User: The target is a Uma2 family endonuclease from Acetobacteraceae, possibly just one domain of it: MDTVLDRPWTAEAFLAWEDRQEGKHEFDGQHVIEMTGGSIAHQRIVFNLCLALMGLIGDRPLLVVQEMRVRAGASVRYPDVVICAGPLDQTIRTLTDALAAFEVLSDDTATTDRVKKLLDYAALPSLRSYVLLEQTAVAATLFRREPGGPWIATAHTEGTLDLPGLGITLPLTDLYSGLSFPAG

The starting design is a 64-residue minibinder: MTYSERLTELVRQALEHLPESMAADLRKRFEKAAAEGDIEEMREVAHQLLVLVLKYNGDPVYGV

How does it sit?

Advisor: Its first and third helices face the target. On the first, Arg6 forms salt bridges with the target's Asp107 and Glu134, while Gln13 and His17 lie along target residues 112 to 115. On the third, His47 and Val51 meet the target's strands, and Leu50, Val53 and Leu54 reach its helical Leu118 and Leu119. Nothing here is measured: all structures and effects on binding are computed.

User: Would you expect Ala14 to Val, in the first helix, to loosen the binder's hold?

Advisor: Yes, it is predicted to loosen. Alanine only grazes the target's Val115, whereas valine rests against it. However, the binder's Val53 shifts from Leu119 to Val115, Leu50 loses Leu118, and Val51 loses Ile152. The added bulk may displace the third helix.

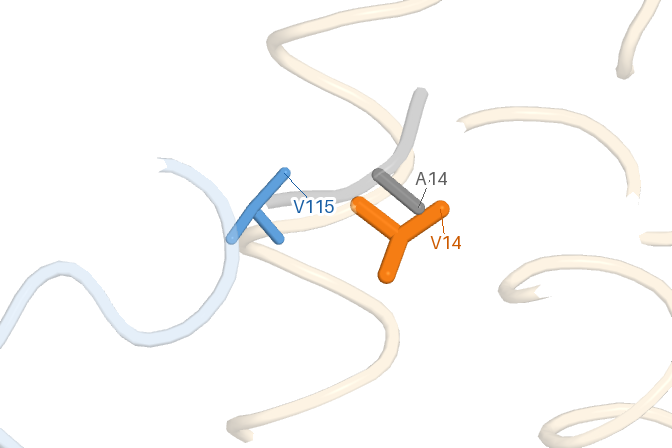
Ala14 to Val beside Val115, with the old side chain gray, the new one orange and target residues blue. Each close-up shows one of several predicted models, with close polar atoms joined by dashes; the text follows the consensus of the predictions, so the two can differ.

User: Would Gln13 to Ser, in the same helix, hurt how it sticks?

Advisor: Yes, it's predicted to hurt. Glutamine hydrogen-bonds to the target's backbone at Thr112 and Arg114 and lies against Asp113 and Val115. Serine only hydrogen-bonds to Asp113, probably being too short to reach that backbone.

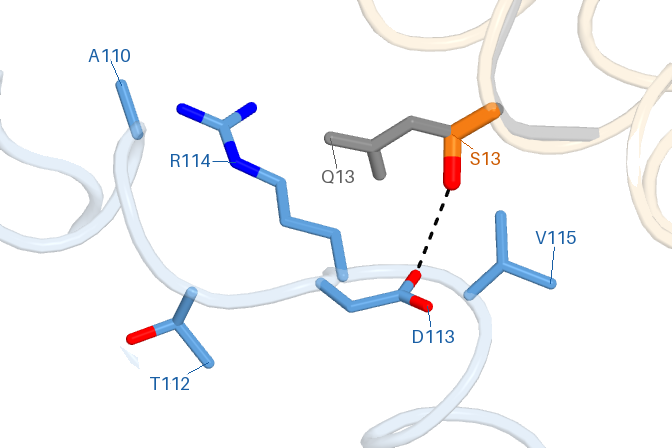
Gln13 to Ser, with the target's Ala110 and Thr112 through Val115.

User: Should I expect Glu9 to Trp, a turn earlier, to boost binding?

Advisor: No, expect a decline. Glutamate has no lasting target contact, and tryptophan finds the target's Ala110, but the binder's His47 loses Ala153. So small a partner may offer little to a large ring.

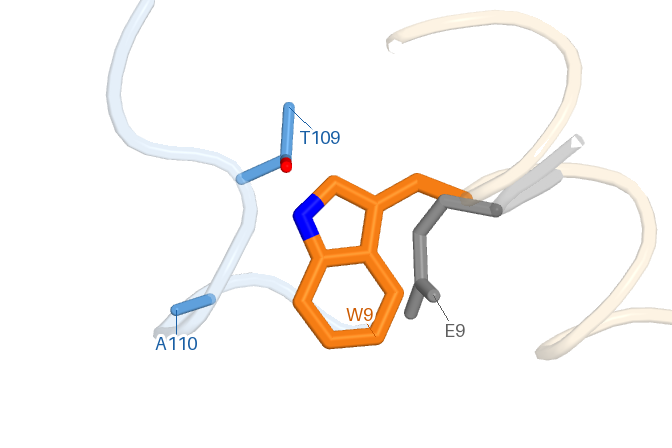
Glu9 to Trp near the target's Thr109 and Ala110.

User: What would you expect from Leu50 to His, in the third helix?

Advisor: Expect much weaker binding. Leucine nestles against the target's Leu118 and Phe143, while the mutant cannot be placed reliably. A polar ring probably suits this greasy patch poorly.

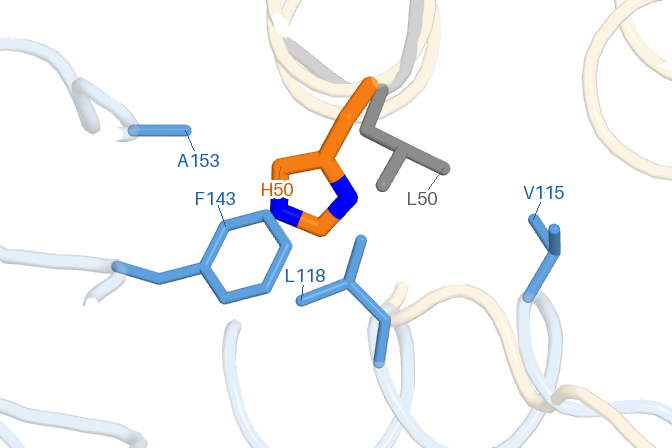
Leu50 to His, overlaid on the earlier pose, with the target's Val115, Leu118, Phe143 and Ala153.

User: Would Val53 to Leu, one turn along, destabilise the complex?

Advisor: Yes, it is likely destabilised. Valine touches the target's Leu119; with leucine, the binder's position is uncertain. Both are hydrophobic, so size or shape may be the issue.

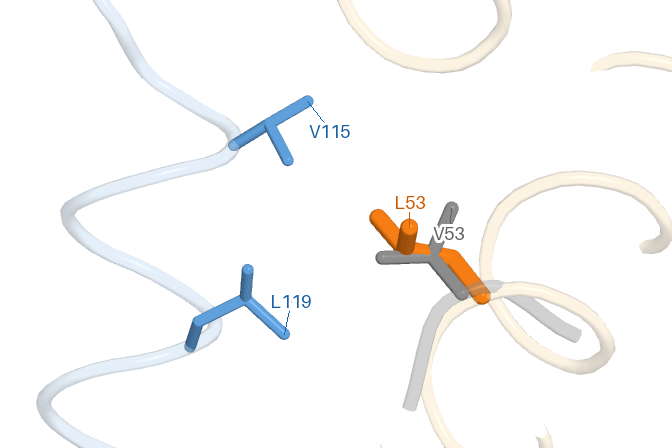
Val53 to Leu beside the target's Val115 and Leu119.

User: Is binding worse or better with Arg6 to Tyr, in the first helix?

Advisor: Worse, by prediction. Tyrosine lies against the target's Leu105 and Thr109, but gives up the salt bridges to Asp107 and Glu134 and a hydrogen bond to Ser106's backbone. The binder's Arg43 also loses Ala155. This acidic spot seems to favor arginine, despite the target's nearby Arg114. The starting design remains the current lead.

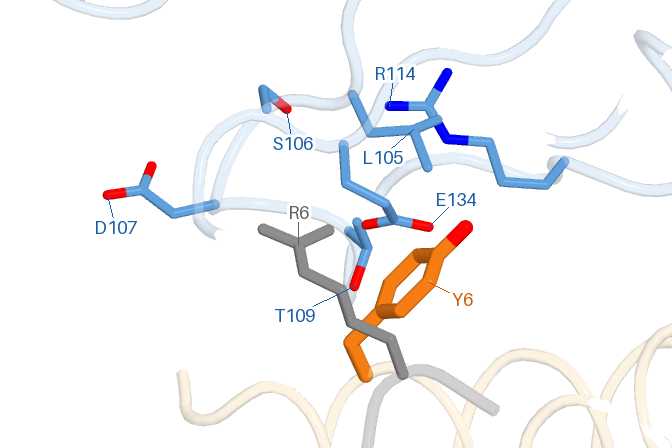
Arg6 to Tyr among the target's Leu105, Ser106, Asp107, Thr109, Arg114 and Glu134.

User: Would Val64 to Gln, at the binder's C-terminus, loosen its hold?

Advisor: No, it is predicted to tighten it, and this mutant becomes the current lead. Neither side chain consistently touches the target. The binder's His17 gains the target's Leu119, and Arg6 is no longer near the like-charged Arg114, but no direct contact explains the gain.

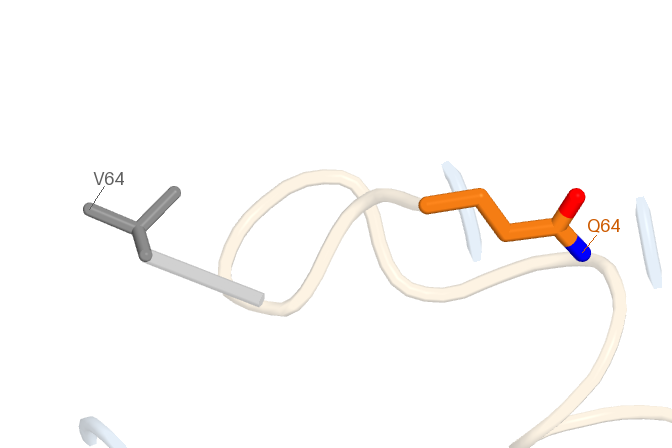
Val64 to Gln, with the old binder overlaid on the new pose and no target residue close enough to draw.

User: Would Val61 to Thr, in the binder's short strand, hurt?

Advisor: No, likely no real effect. Valine just brushes the target's Arg145 and Gly148, and the similarly shaped threonine makes no lasting contact, so little seems at stake. Val61 stays.

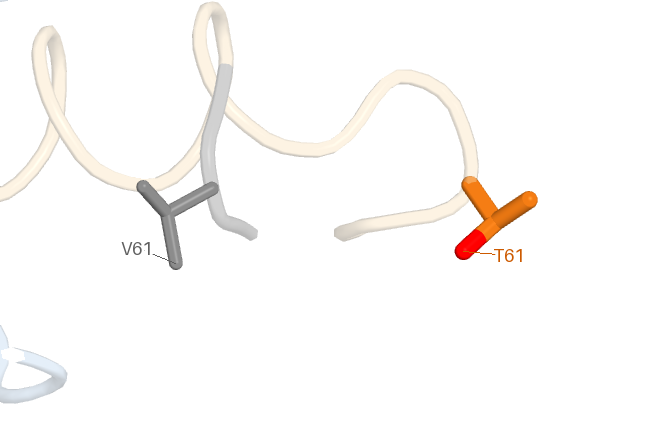
Val61 to Thr, with the old binder overlaid on the new pose and no target residue within drawing range.

User: With Gln64 in place, should I expect Val53 to Leu to boost binding?

Advisor: No, expect a steep decline. Leucine meets the target's Val115 instead of Leu119. The binder's His17 also loses Leu119, and Arg6 is back near Arg114. In both backgrounds, the longer side chain seems to fit poorly.

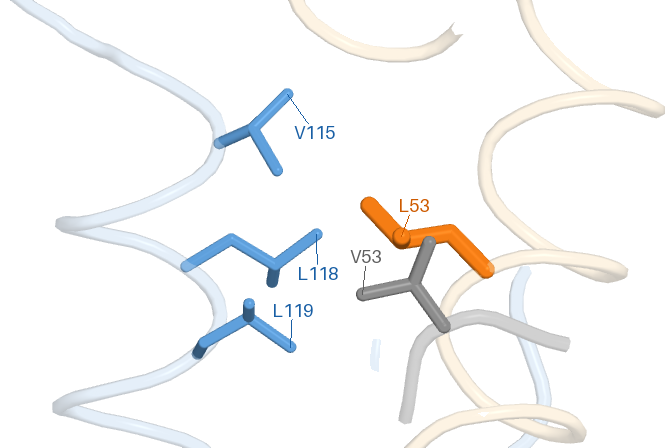
Val53 to Leu with the target's Val115, Leu118 and Leu119.

User: What would you expect from Asp59 to Val, in the loop after the third helix?

Advisor: Expect stronger binding, probably. Aspartate forms a salt bridge with the target's Arg145 and touches Trp151; valine drops the bridge but lies against both Trp151 and Ala122. Nonpolar contact may be worth more here, though other contacts shift too: the binder's Tyr3 and Arg6 gain some, while Gln13, His17 and Val51 lose some. Val59 joins Gln64 in the current lead.

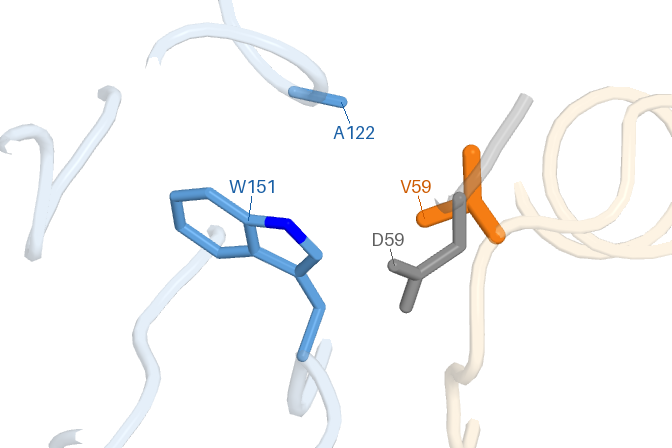
Asp59 to Val by the target's Ala122 and Trp151, with the old binder overlaid on the new pose.

User: Would His17 to Gln, in the first helix, destabilise the complex?

Advisor: Yes, likely by a lot. In the current lead, histidine hydrogen-bonds to the target's Asp113 and rests on Val115. The mutant sits differently, with glutamine merely skimming Trp151. The ring's combination of polarity and a flat face may help fix the binder's orientation.

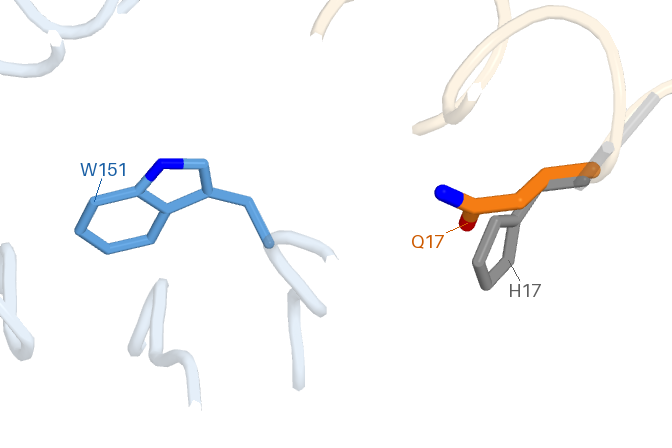
His17 to Gln near the target's Trp151, with the old binder overlaid on the new pose.

User: Is binding worse or better with Leu54 to Ser, in the third helix?

Advisor: Predicted to be far worse. Leucine now sits against the target's Leu118 and Phe143, and with serine no dependable arrangement emerges. A small polar side chain presumably leaves that hydrophobic surface uncovered.

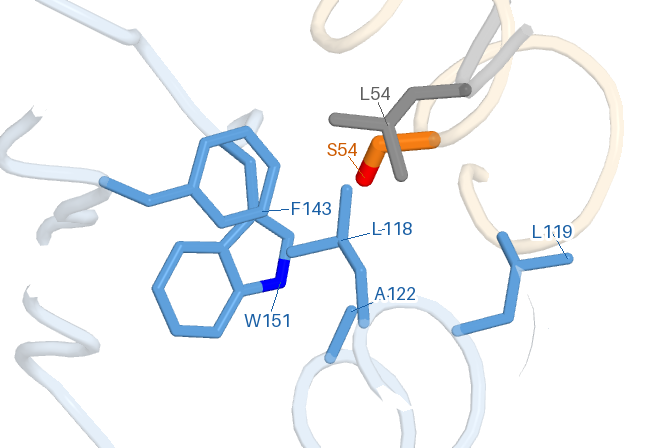
Leu54 to Ser with the target's Leu118, Leu119, Ala122, Phe143 and Trp151.

User: Would Tyr3 to Thr, early in the first helix, loosen the hold?

Advisor: No, it should tighten it. Tyrosine spreads over the target's Glu134, Ala137, Ala139 and Gly184, whereas threonine hydrogen-bonds to Thr136's side chain and backbone. The binder's Arg43 leaves Thr157 for Ala139 and a salt bridge with Glu134, perhaps using space the ring vacates. Arg6 also moves clear of Arg114. Thr3 enters the current lead.

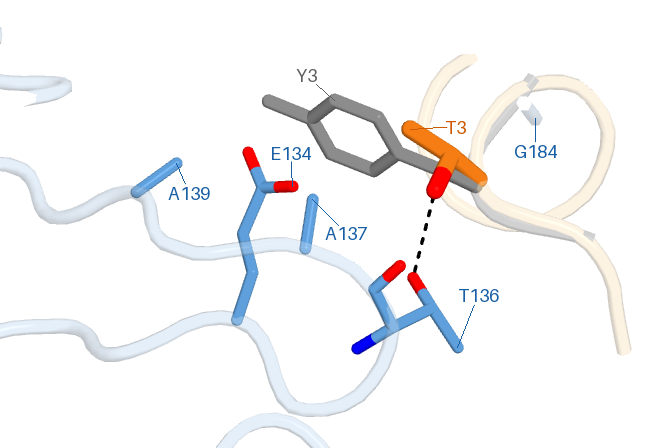
Tyr3 to Thr with the target's Glu134, Thr136, Ala137, Ala139 and Gly184.

User: Would Gln64 to Ile, at the C-terminus, hurt?

Advisor: No, likely no real effect. In the current lead, Gln64 touches the target's Ile152 and Thr154 and makes a backbone-to-backbone hydrogen bond with Ala153. Isoleucine loses Ile152 but keeps the rest, and that bond needs no particular side chain. Gln64 stays.

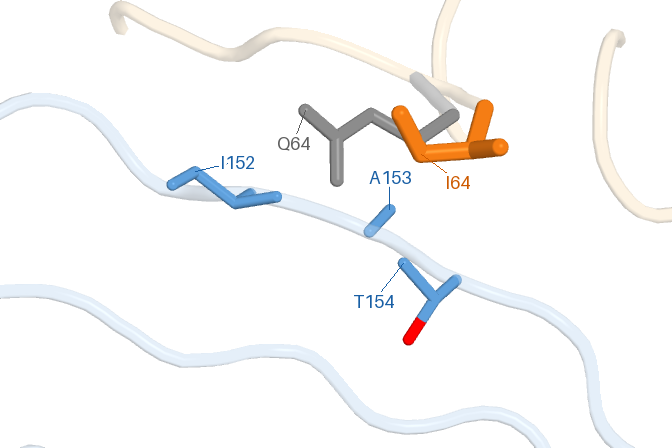
Gln64 to Ile beside the target's Ile152, Ala153 and Thr154.

User: Should I expect His47 to Phe, in the third helix, to boost binding?

Advisor: Yes, a boost is likely. Histidine lies on the target's Ala153, Thr154 and Ala155, and no longer has the starting design's hydrogen bond to Thr141. Phenylalanine covers all of these, including Thr141. A nonpolar ring plausibly suits this face of small side chains, and Phe47 joins the current lead.

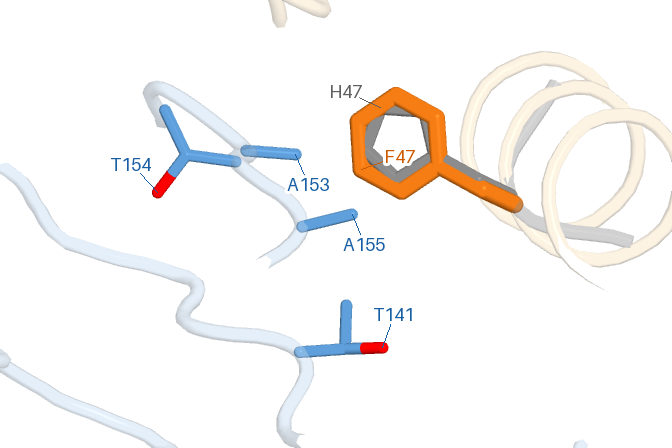
His47 to Phe over the target's Thr141, Ala153, Thr154 and Ala155.

User: What would you expect from Leu7 to His, in the first helix?

Advisor: Expect roughly unchanged binding. Leucine hardly reaches the target's Glu134. Histidine hydrogen-bonds to it, but the binder's Thr3 loses its bond to Thr136's backbone, so the changes may cancel. Leu7 stays.

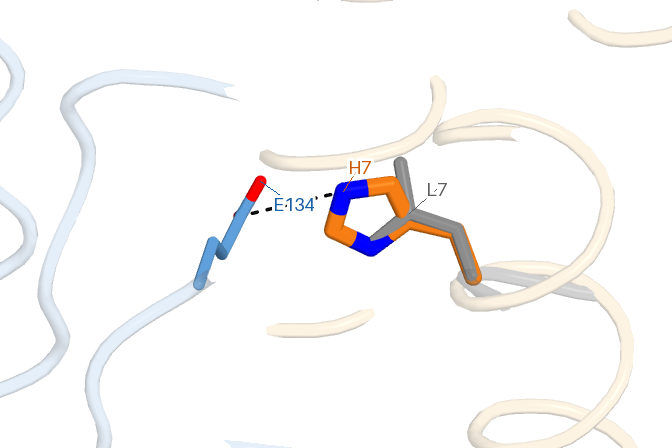
Leu7 to His beside the target's Glu134.

User: Which design is best overall?

Advisor: The one carrying Val64 to Gln, Asp59 to Val, Tyr3 to Thr and His47 to Phe: MTTSERLTELVRQALEHLPESMAADLRKRFEKAAAEGDIEEMREVAFQLLVLVLKYNGVPVYGQ

It is predicted to bind far better than the start, with a confidently modelled interface.

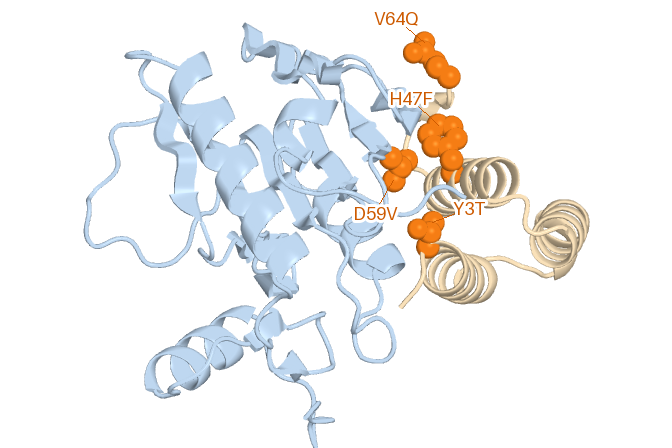
The final complex, with the target pale blue, the binder pale orange and the substituted side chains as orange spheres.

User: What does this target want from a binder?

Advisor: The predictions favor a hydrophobic center: the binder's Leu50 and Leu54 on the target's Leu118 and Phe143, compact Val53 on Val115 and Leu119, Phe47 over Thr141 and Ala153 to Ala155, and Val59 against Ala122 and Trp151.

Around it, they favor well-placed polar groups: the binder's Gln13 reaching the target's backbone near Thr112, His17 at Asp113, Thr3 at Thr136 and Arg43 at Glu134. Arginine is preferred to tyrosine at binder position 6, although its salt bridges are absent from the final model. The binder's tail pairs backbone to backbone with the target's Trp151 and Ala153, and glutamine and isoleucine do about equally well at its tip.

They argue against polar replacements at binder positions 50 and 54, extra bulk at 9, 14 and 53, shortening Gln13, and trading His17's ring for an amide.